Fitting an antibody to a bacterial DUF4160 domain

How can a binder grip a surface where charged, aromatic and aliphatic side chains lie close together? Covering nonpolar groups is favorable, but covering polar ones strips away water that the binder must replace with suitable partners. The target here, a bacterial DUF4160 domain-containing protein, poses this problem across helices, strands and loops. The binder is an antibody Fv.

Target: MPTVFRHLGFRFFFYANEGTPREPVHIHVDSAEGEAKFWMQPVIHVAYNDGYSARTLRQLHEIVEANRNRIERAWYDFFGN

Starting binder: VH: QVQLVQSGAEVKKPGSSVKVSCKASGGIHAFDTYSWVRQAPGQGLEWMGWILFYHGFANYAQKFQGRVIITADESSNTAYMELNSLKSEDTAVYYCAKRDVGASKSPPSPHGGQREIWGQGTMVTVSS VL: DIVLTQTPLSLPVSLGDQASISCRSSQSLLDDEGDDALHWYLQKPGQSPKLLIYKASNRESGVPDRFSGSGSGTDFTLKISRVEAEDLGVYFCSQNRRLGPLTFGAGTKLELK

A model of the two together, with the target as the first chain:
């Protein structure tokens, strides 16, 4: 599971072995508090949340927005298209 | 807890438009999505599109692209679906549904649940 | 689009029977977390659809344990171990594996013989 980056106790990562067919560009985030997934397109938005409060999700959304280019570049580098 | 209350039934002529409202009577989270789903009499469910309430970004099923406009009004906690150029085959019950992705501190689970809340439905009849 | 095919379309039963409903997907619904993005709804006459089972096998809160879901990938089954009168209605499978379009099966009407 390649980690893209860590920030404030959160790990932002991809699963290496995705289901078939491949999902649209997204990022997973886990921590001691919970786990969430964000779709990167058409705009950055929550795919699901398990354990995070609404306040934490807003914080995570801001972090993902700030790192959009890094996440998208890492996705295409890892998965190739 | 949270309820979705839709506007009342409408009777429309072919070629006209309808705008259905869906008001949330409770908390709204910035990350919730609202979907519009319709059901023709005796038929199955057909997804029309969704909106990210906070962003105002709407995404539409290809079948309805160009005829449907989904909007949201944060000040009134209300989502709207407008369907233009009505045809008799647009006769259906129109549902709004809210997917709650930001409200829960669920117990730890790799499979976590997604909560959905549906409005009561709005009958739209298109007849000449 | 991902097509969901339900069988049967009509399922006549007697109260107390076991009922079994199939949903087949044109594409795998298995996501990158190992969860299947396949959900089951019941729509009773005159009512909105209500979620019963999410991610193939998880019962929503308040759903009786006589309902169970199984399957993975492309083939899924909903079972009712002992049909009660309140279980009558139309059952739909749905998928949200990808960003819209969301799709639904055509429905299975569970009705008395």

All structures and binding changes here are a computational model's predictions, not observations. Numbering is sequential along each chain. Binder residues carry VH or VL, and unlabelled residues belong to the target. Each trial makes replacements in the template, the best design so far, initially the starting binder.

Problem 1. In VH Y54F+V101H, the original CDR-H2 tyrosine grazes target R58 and the CDR-H3 valine packs against V46. Suppose both replacements were present. Would this become a poorer binder?

Solution. Yes, a far poorer one in the prediction, with no reliable pose. A larger, polar histidine may fit badly against V46, but the lost tyrosine hydroxyl could also matter.

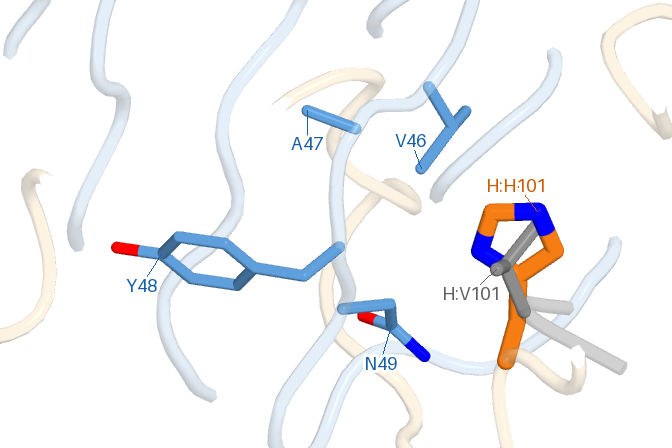
VH V101H overlaid on the template's pose near target V46, A47, Y48 and N49, with the old side chain gray, the new one orange and target residues blue. These views use one predicted model apiece and draw its polar contacts as dashes; the discussion ignores those that don't recur across predictions.

Problem 2. Take VH S109G + VL D32Q. The serine just reaches target D50. The CDR-L1 aspartate packs against Y15, E18 and H28, hydrogen-bonds to H26, H28 and E23, and pairs with K37, although acidic E18 and E23 are close. Does this variant bind more tightly than the template?

Solution. No; predicted binding is weaker, and the pose is uncertain. Neutral, longer glutamine cannot keep the K37 salt bridge and may disturb the histidine bonds, though the glycine's share is unknown.

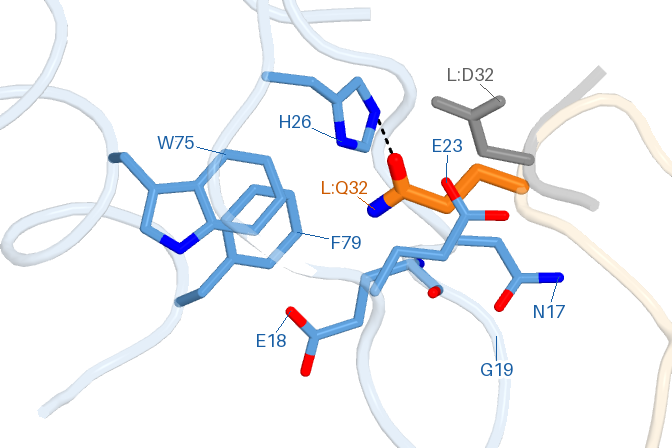
VL D32Q near target E18, E23 and H26.

Problem 3. VH P107 has no lasting target contact, while VL R97 in CDR-L3 bonds to the P21 backbone and lies against E23. If we make VH P107K + VL R97N, do we lose affinity?

Solution. Yes, predicted affinity falls sharply, and no dependable pose emerges. Losing proline may loosen CDR-H3, or asparagine may suit CDR-L3 poorly; this trial cannot separate the two.

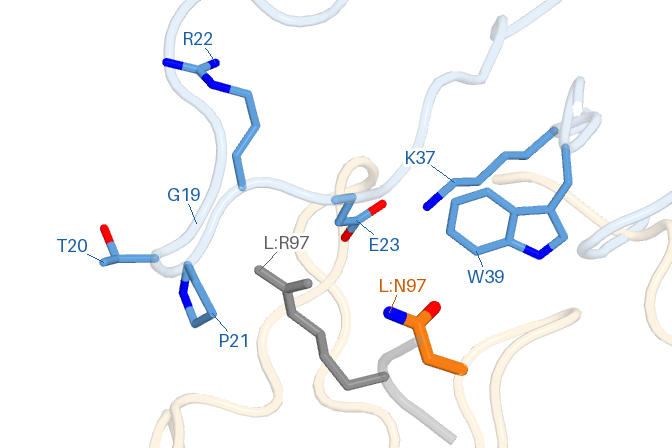
VL R97N overlaid on the template's pose near target P21, R22 and E23.

Problem 4. VL D31 sits near the like-charged target E23. VL E33 packs against H28 and Y48 and hydrogen-bonds to Y48. Suppose VL D31K+E33Y were present. Would the binder be poorer?

Solution. Yes, it is predicted to be poorer, and cannot be placed with confidence. Lysine should ease the repulsion, so perhaps it disturbs the loop, or a rigid tyrosine crowds the target's rings.

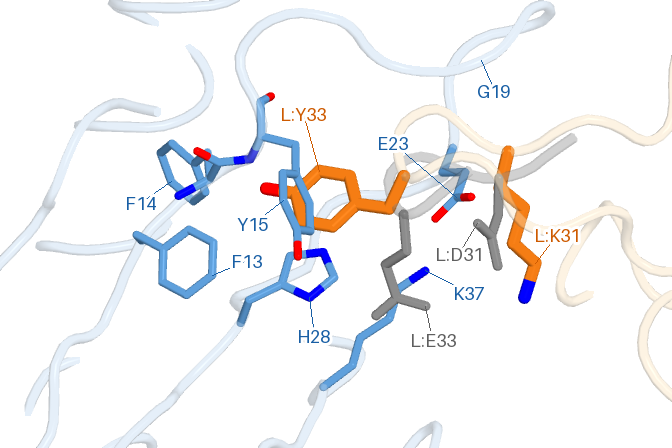
VL D31K+E33Y overlaid on the template's pose near target Y15, E23 and H28.

Problem 5. VL D31I+L99K removes that same aspartate near target E23, along with a leucine resting on W39. Does this variant bind more tightly than the template?

Solution. No; computed binding is weaker, again without a trustworthy pose. Lysine may be a poor substitute against the indole ring. Alternatively, since both trials removing VL D31 lose ground, that aspartate may support its loop.

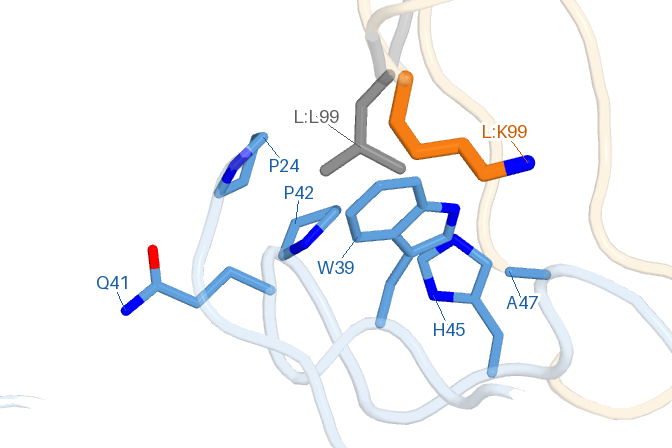
VL L99K near target P24, W39 and H45.

Problem 6. In CDR-H3, VH K105 brushes target G51 and VH S106 makes no steady contact. If we make VH K105L+S106N, do we lose affinity?

Solution. Yes, predicted affinity falls and the pose becomes unclear. Such sparse contacts do not explain the loss.

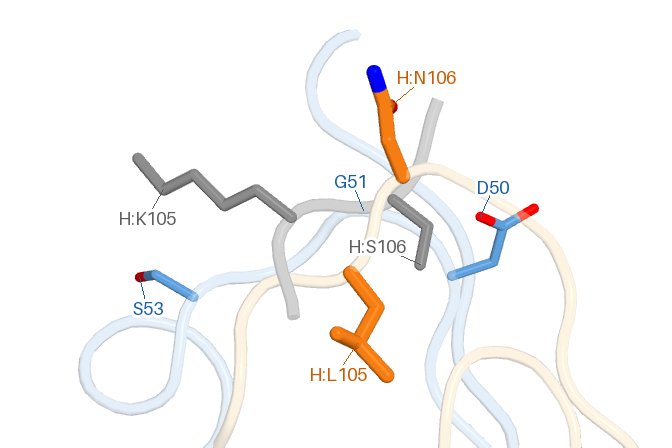
VH K105L+S106N overlaid on the template's pose near target D50, G51 and S53.

Problem 7. VH A103, also in CDR-H3, has no consistent partner on the target. Suppose VH A103G were present. Would the binder be poorer?

Solution. No, it is predicted to be about as good as before. Glycine only skims N49, Y52, S53 and A54, and the missing methyl group apparently has little to do here. The template is still the starting binder.

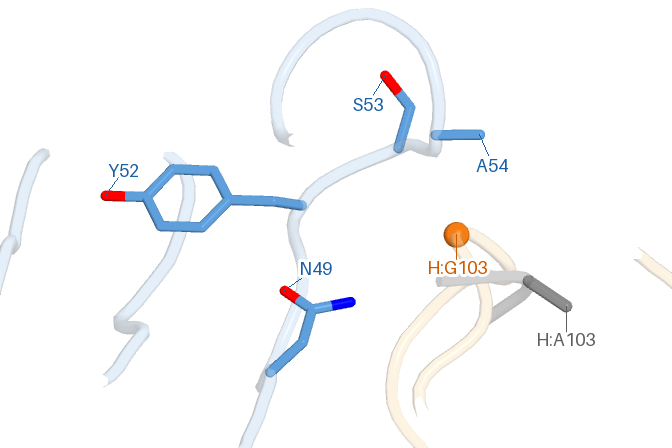
VH A103G near target N49, Y52, S53 and A54.

Problem 8. VH L52 in CDR-H2 packs against H45 on a target strand. Does the VH L52Y variant bind more tightly than the template?

Solution. Yes, it is predicted to bind more tightly. Tyrosine keeps the H45 packing and adds hydrogen bonds to the V46 backbone and to H61 on the helix. Its ring probably does the leucine's job while its hydroxyl reaches polar partners that leucine cannot use. This variant becomes the template.

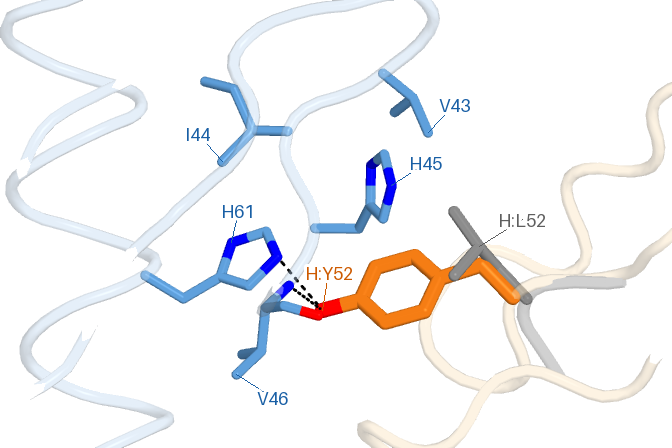
VH L52Y near target H45, V46 and H61.

Problem 9. In this template VH K105 has no stable contact, and VL R97 bonds to the backbone of target P21. If we make VH K105S + VL R97G, do we lose affinity?

Solution. No, the model says we gain it, and both replacements are carried forward. Serine has no steady contact either, and glycine merely grazes W39, but VH R99 now packs against A47 and bonds to its backbone. Smaller residues may let the loops settle differently, though neither can be credited alone. Evidently the arginine at VL 97 is dispensable in this setting.

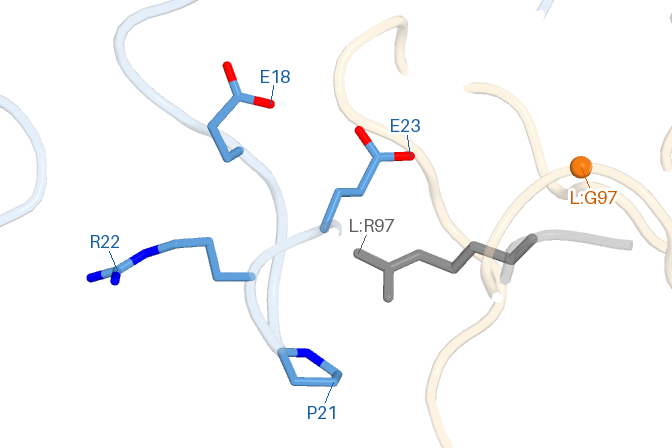
VL R97G near target P21, R22 and E23.

Problem 10. VH H55 barely reaches target E65. VL E33 packs against Y15, H28 and Y48 and bonds to Y48, but lies near acidic E35. Suppose VH H55K + VL E33R were present. Would the binder be poorer?

Solution. No, the prediction is a better one, and it becomes the template. Lysine forms salt bridges with E62 and E65. Arginine keeps the Y15 and Y48 contacts and pairs with D50. Elsewhere VH F31 shifts its packing from H61 to A54, VH Y52 loses its V46 bond, and VH R99 no longer packs on A47. Matching charges at two acidic patches likely outweighs these losses, though each replacement's share is unknown.

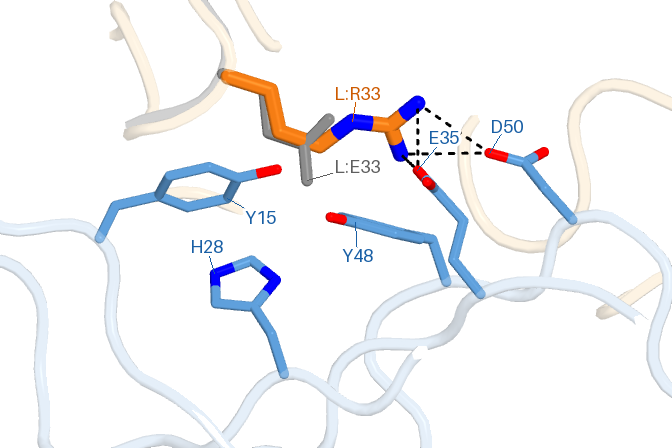
VL E33R near target Y15, E35, Y48 and D50.

Problem 11. VH G102L+G113R replaces two CDR-H3 glycines, the first without steady contact and the second brushing target A47 and Y48. Does this variant bind more tightly than the template?

Solution. No; predicted binding is weaker. Leucine packs against A54 and L57, while arginine finds no lasting partner. VH A103 loses A54, and VH P108 loses G51 and Y52, suggesting that the added bulk displaces the loop.

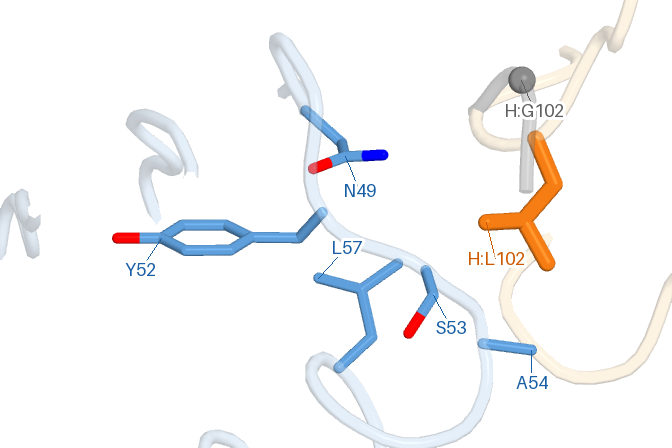
VH G102L near target Y52, A54 and L57.

Problem 12. VH Q114 lightly touches target D50, and VL L99 now rests on P24. If we make VH Q114N + VL L99Q, do we lose affinity?

Solution. No, predicted affinity is kept. Asparagine makes no steady contact. The new glutamine packs against P24, W39 and Q41 and bonds to the Q41 backbone, but VL R98 loses its bond to P21. Gains and losses may cancel, and the template stays.

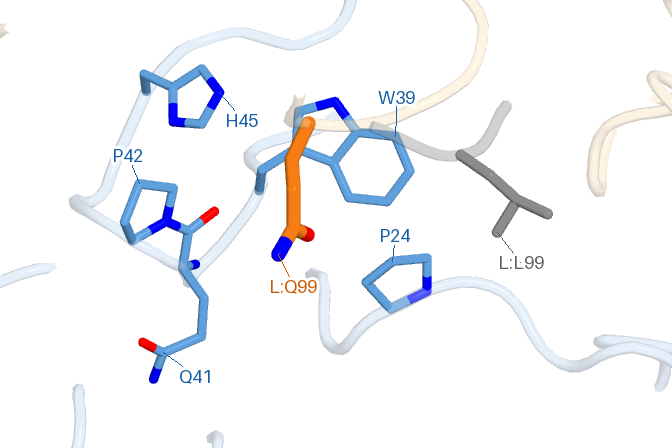
VL L99Q near target P24, W39 and Q41, with the old binder overlaid on the new pose.

Problem 13. Suppose VL L99Q alone were present, replacing the leucine on target P24. Would the binder be poorer?

Solution. No, about as good as before in the model. Glutamine spreads over P24, W39, Q41 and P42. VH H111 gains a bond to D50, while VL R33 loses its salt bridge there and VL R98 again loses its P21 bond. Contacts seem to be traded without net benefit.

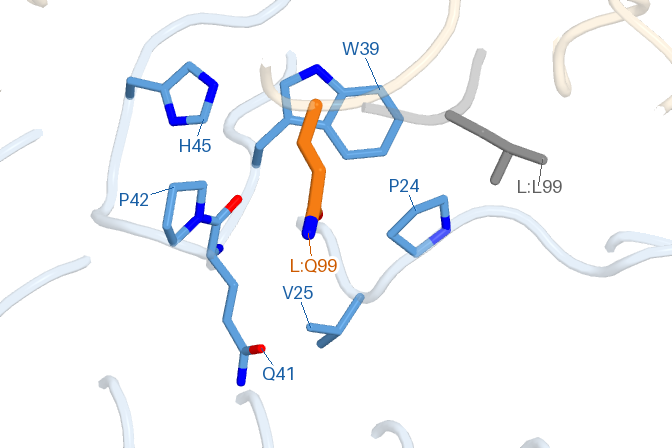
VL L99Q near target P24, W39, Q41 and P42, with the old binder overlaid on the new pose.

Problem 14. VH T33 in CDR-H1 has no regular target contact, and VH Q114 grazes D50. Does the VH T33D+Q114N variant bind more tightly than the template?

Solution. No, predicted binding is essentially unchanged. Aspartate barely meets H45 and V46, and asparagine has no steady partner. VH K55 loses its bridge to E62 but gains packing on V43. Both replaced positions appear peripheral.

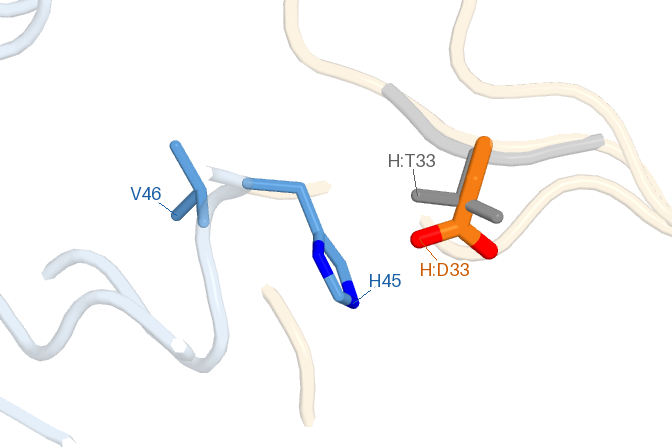
VH T33D near target H45 and V46.

Problem 15. VL R98 bonds to the backbone of target P21 and forms a salt bridge with E23. If we make VL R98N, do we lose affinity?

Solution. No, computed affinity holds, so the template is unchanged. Asparagine only brushes P24, and the bridge from VL R33 to D50 also goes, while VH P108 gains packing on S53. These salt bridges may be worth little more than the hydration they replace.

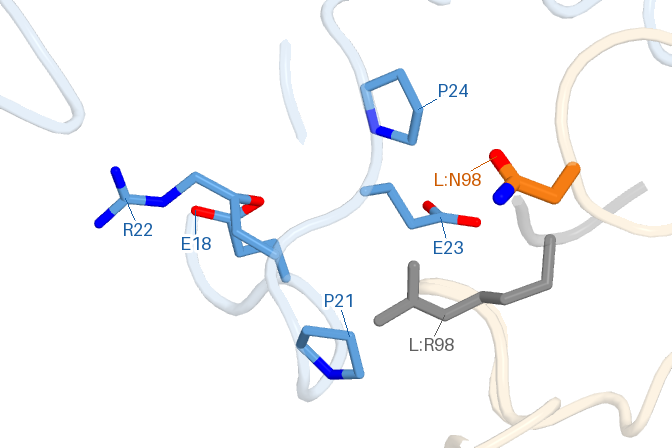
VL R98N near target P21, E23 and P24.

Problem 16. In the present template, VH A103 packs against A54 on the target helix. Suppose VH A103G were present here. Would the binder be poorer?

Solution. Yes, a poorer one by prediction. Glycine only skims the surface, and VH P108 loses its packing on G51 and Y52. The replacement was neutral in trial 7, when alanine had no partner. Now the methyl group probably helps seat the loop, so a replacement's effect depends on its template.

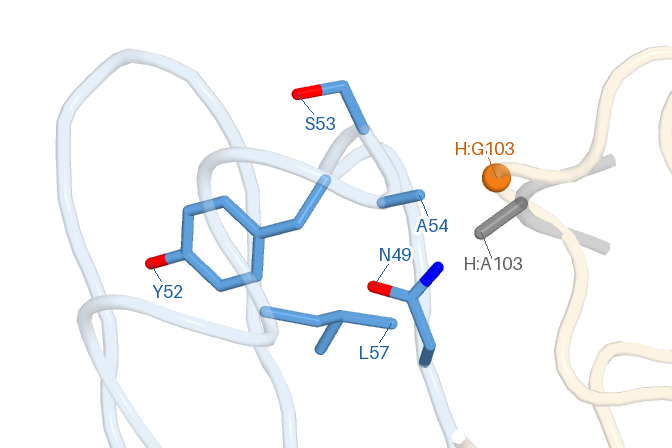
VH A103G near target Y52, A54 and L57.

Problem 17. VH P108 in CDR-H3 packs against target G51 and Y52. Does the VH P108T variant bind more tightly than the template?

Solution. No; predicted binding is much weaker. Threonine makes no lasting contact, VH A103 loses A54, and VH Y54 loses its packing on R58. Proline likely supplies both a nonpolar surface and a backbone constraint that positions other contacts.

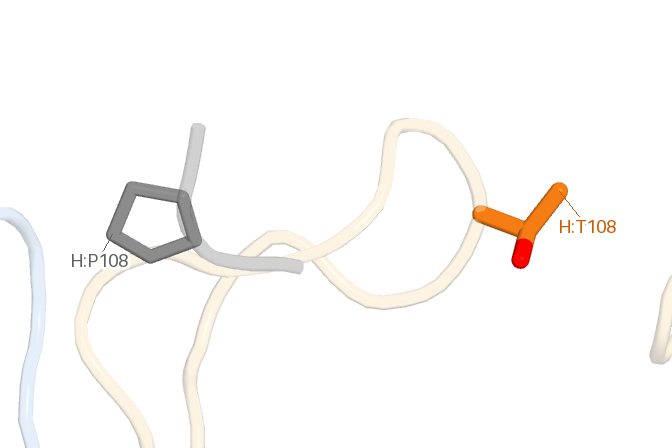
VH P108T, with the old binder overlaid on the new pose and no target residue close enough to draw.

Problem 18. VH G113 brushes target A47 and Y48, and VL R98 engages P21 and E23. If we make VH G113R + VL R98N, do we lose affinity?

Solution. Yes, predicted affinity falls. The new arginine packs against Y48 and pairs with D50, and asparagine just touches P24, but VH G112 loses its backbone-to-backbone bond with N49. Since VL R98N alone is neutral, VH G113R is the likelier cause, perhaps by distorting the loop. It also features in the loss in trial 11.

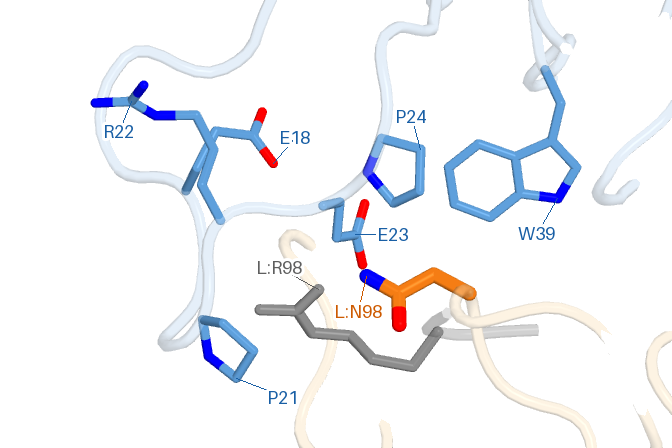
VL R98N near target P21, E23 and P24.

The best design is the template from trial 10, carrying VH L52Y+H55K+K105S and VL E33R+R97G. It is predicted to bind far better than the starting binder, with moderate confidence in the modelled interface.

Final binder: VH: QVQLVQSGAEVKKPGSSVKVSCKASGGIHAFDTYSWVRQAPGQGLEWMGWIYFYKGFANYAQKFQGRVIITADESSNTAYMELNSLKSEDTAVYYCAKRDVGASSSPPSPHGGQREIWGQGTMVTVSS VL: DIVLTQTPLSLPVSLGDQASISCRSSQSLLDDRGDDALHWYLQKPGQSPKLLIYKASNRESGVPDRFSGSGSGTDFTLKISRVEAEDLGVYFCSQNGRLGPLTFGAGTKLELK

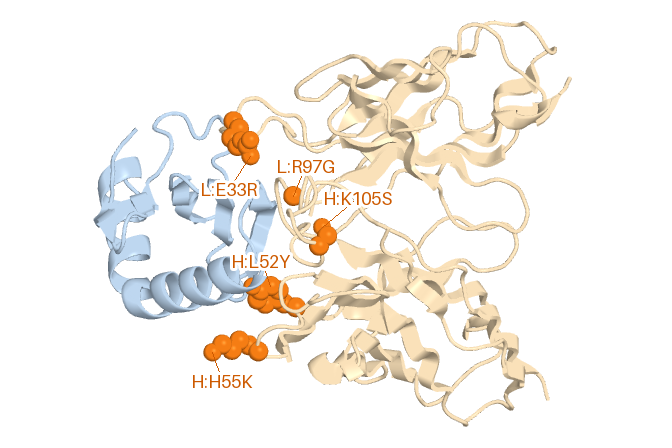
The final complex, with the target pale blue, the binder pale orange and side chains that differ from the start as orange spheres.

What does this target want? The predictions favor aromatic and nonpolar cover for its strand and helix: VH F31 on V46, A54, L57 and R58, VH W50 on P42 and H45, and VH V101 on V46. At VH 52 they favor tyrosine, which both packs against H45 and bonds to H61. In CDR-H3 they favor proline at VH 108 against G51 and Y52, alanine at VH 103 against A54, and an undisturbed backbone around VH G112 and G113 beside N49.

Long, positive side chains are favored, as a pair, at VH 55 facing E62 and E65 and at VL 33 facing Y48 and D50. Aspartate at VL 32, which engages H26, H28 and K37, appears worth keeping despite its acidic neighbors. Small residues at VH 105 and VL 97 are favored together, while VL 98 and 99 tolerate some change. The predictions discourage adding bulk at the CDR-H3 glycines tested, removing VH P108, or pursuing a new salt bridge at the expense of the loop's existing fit.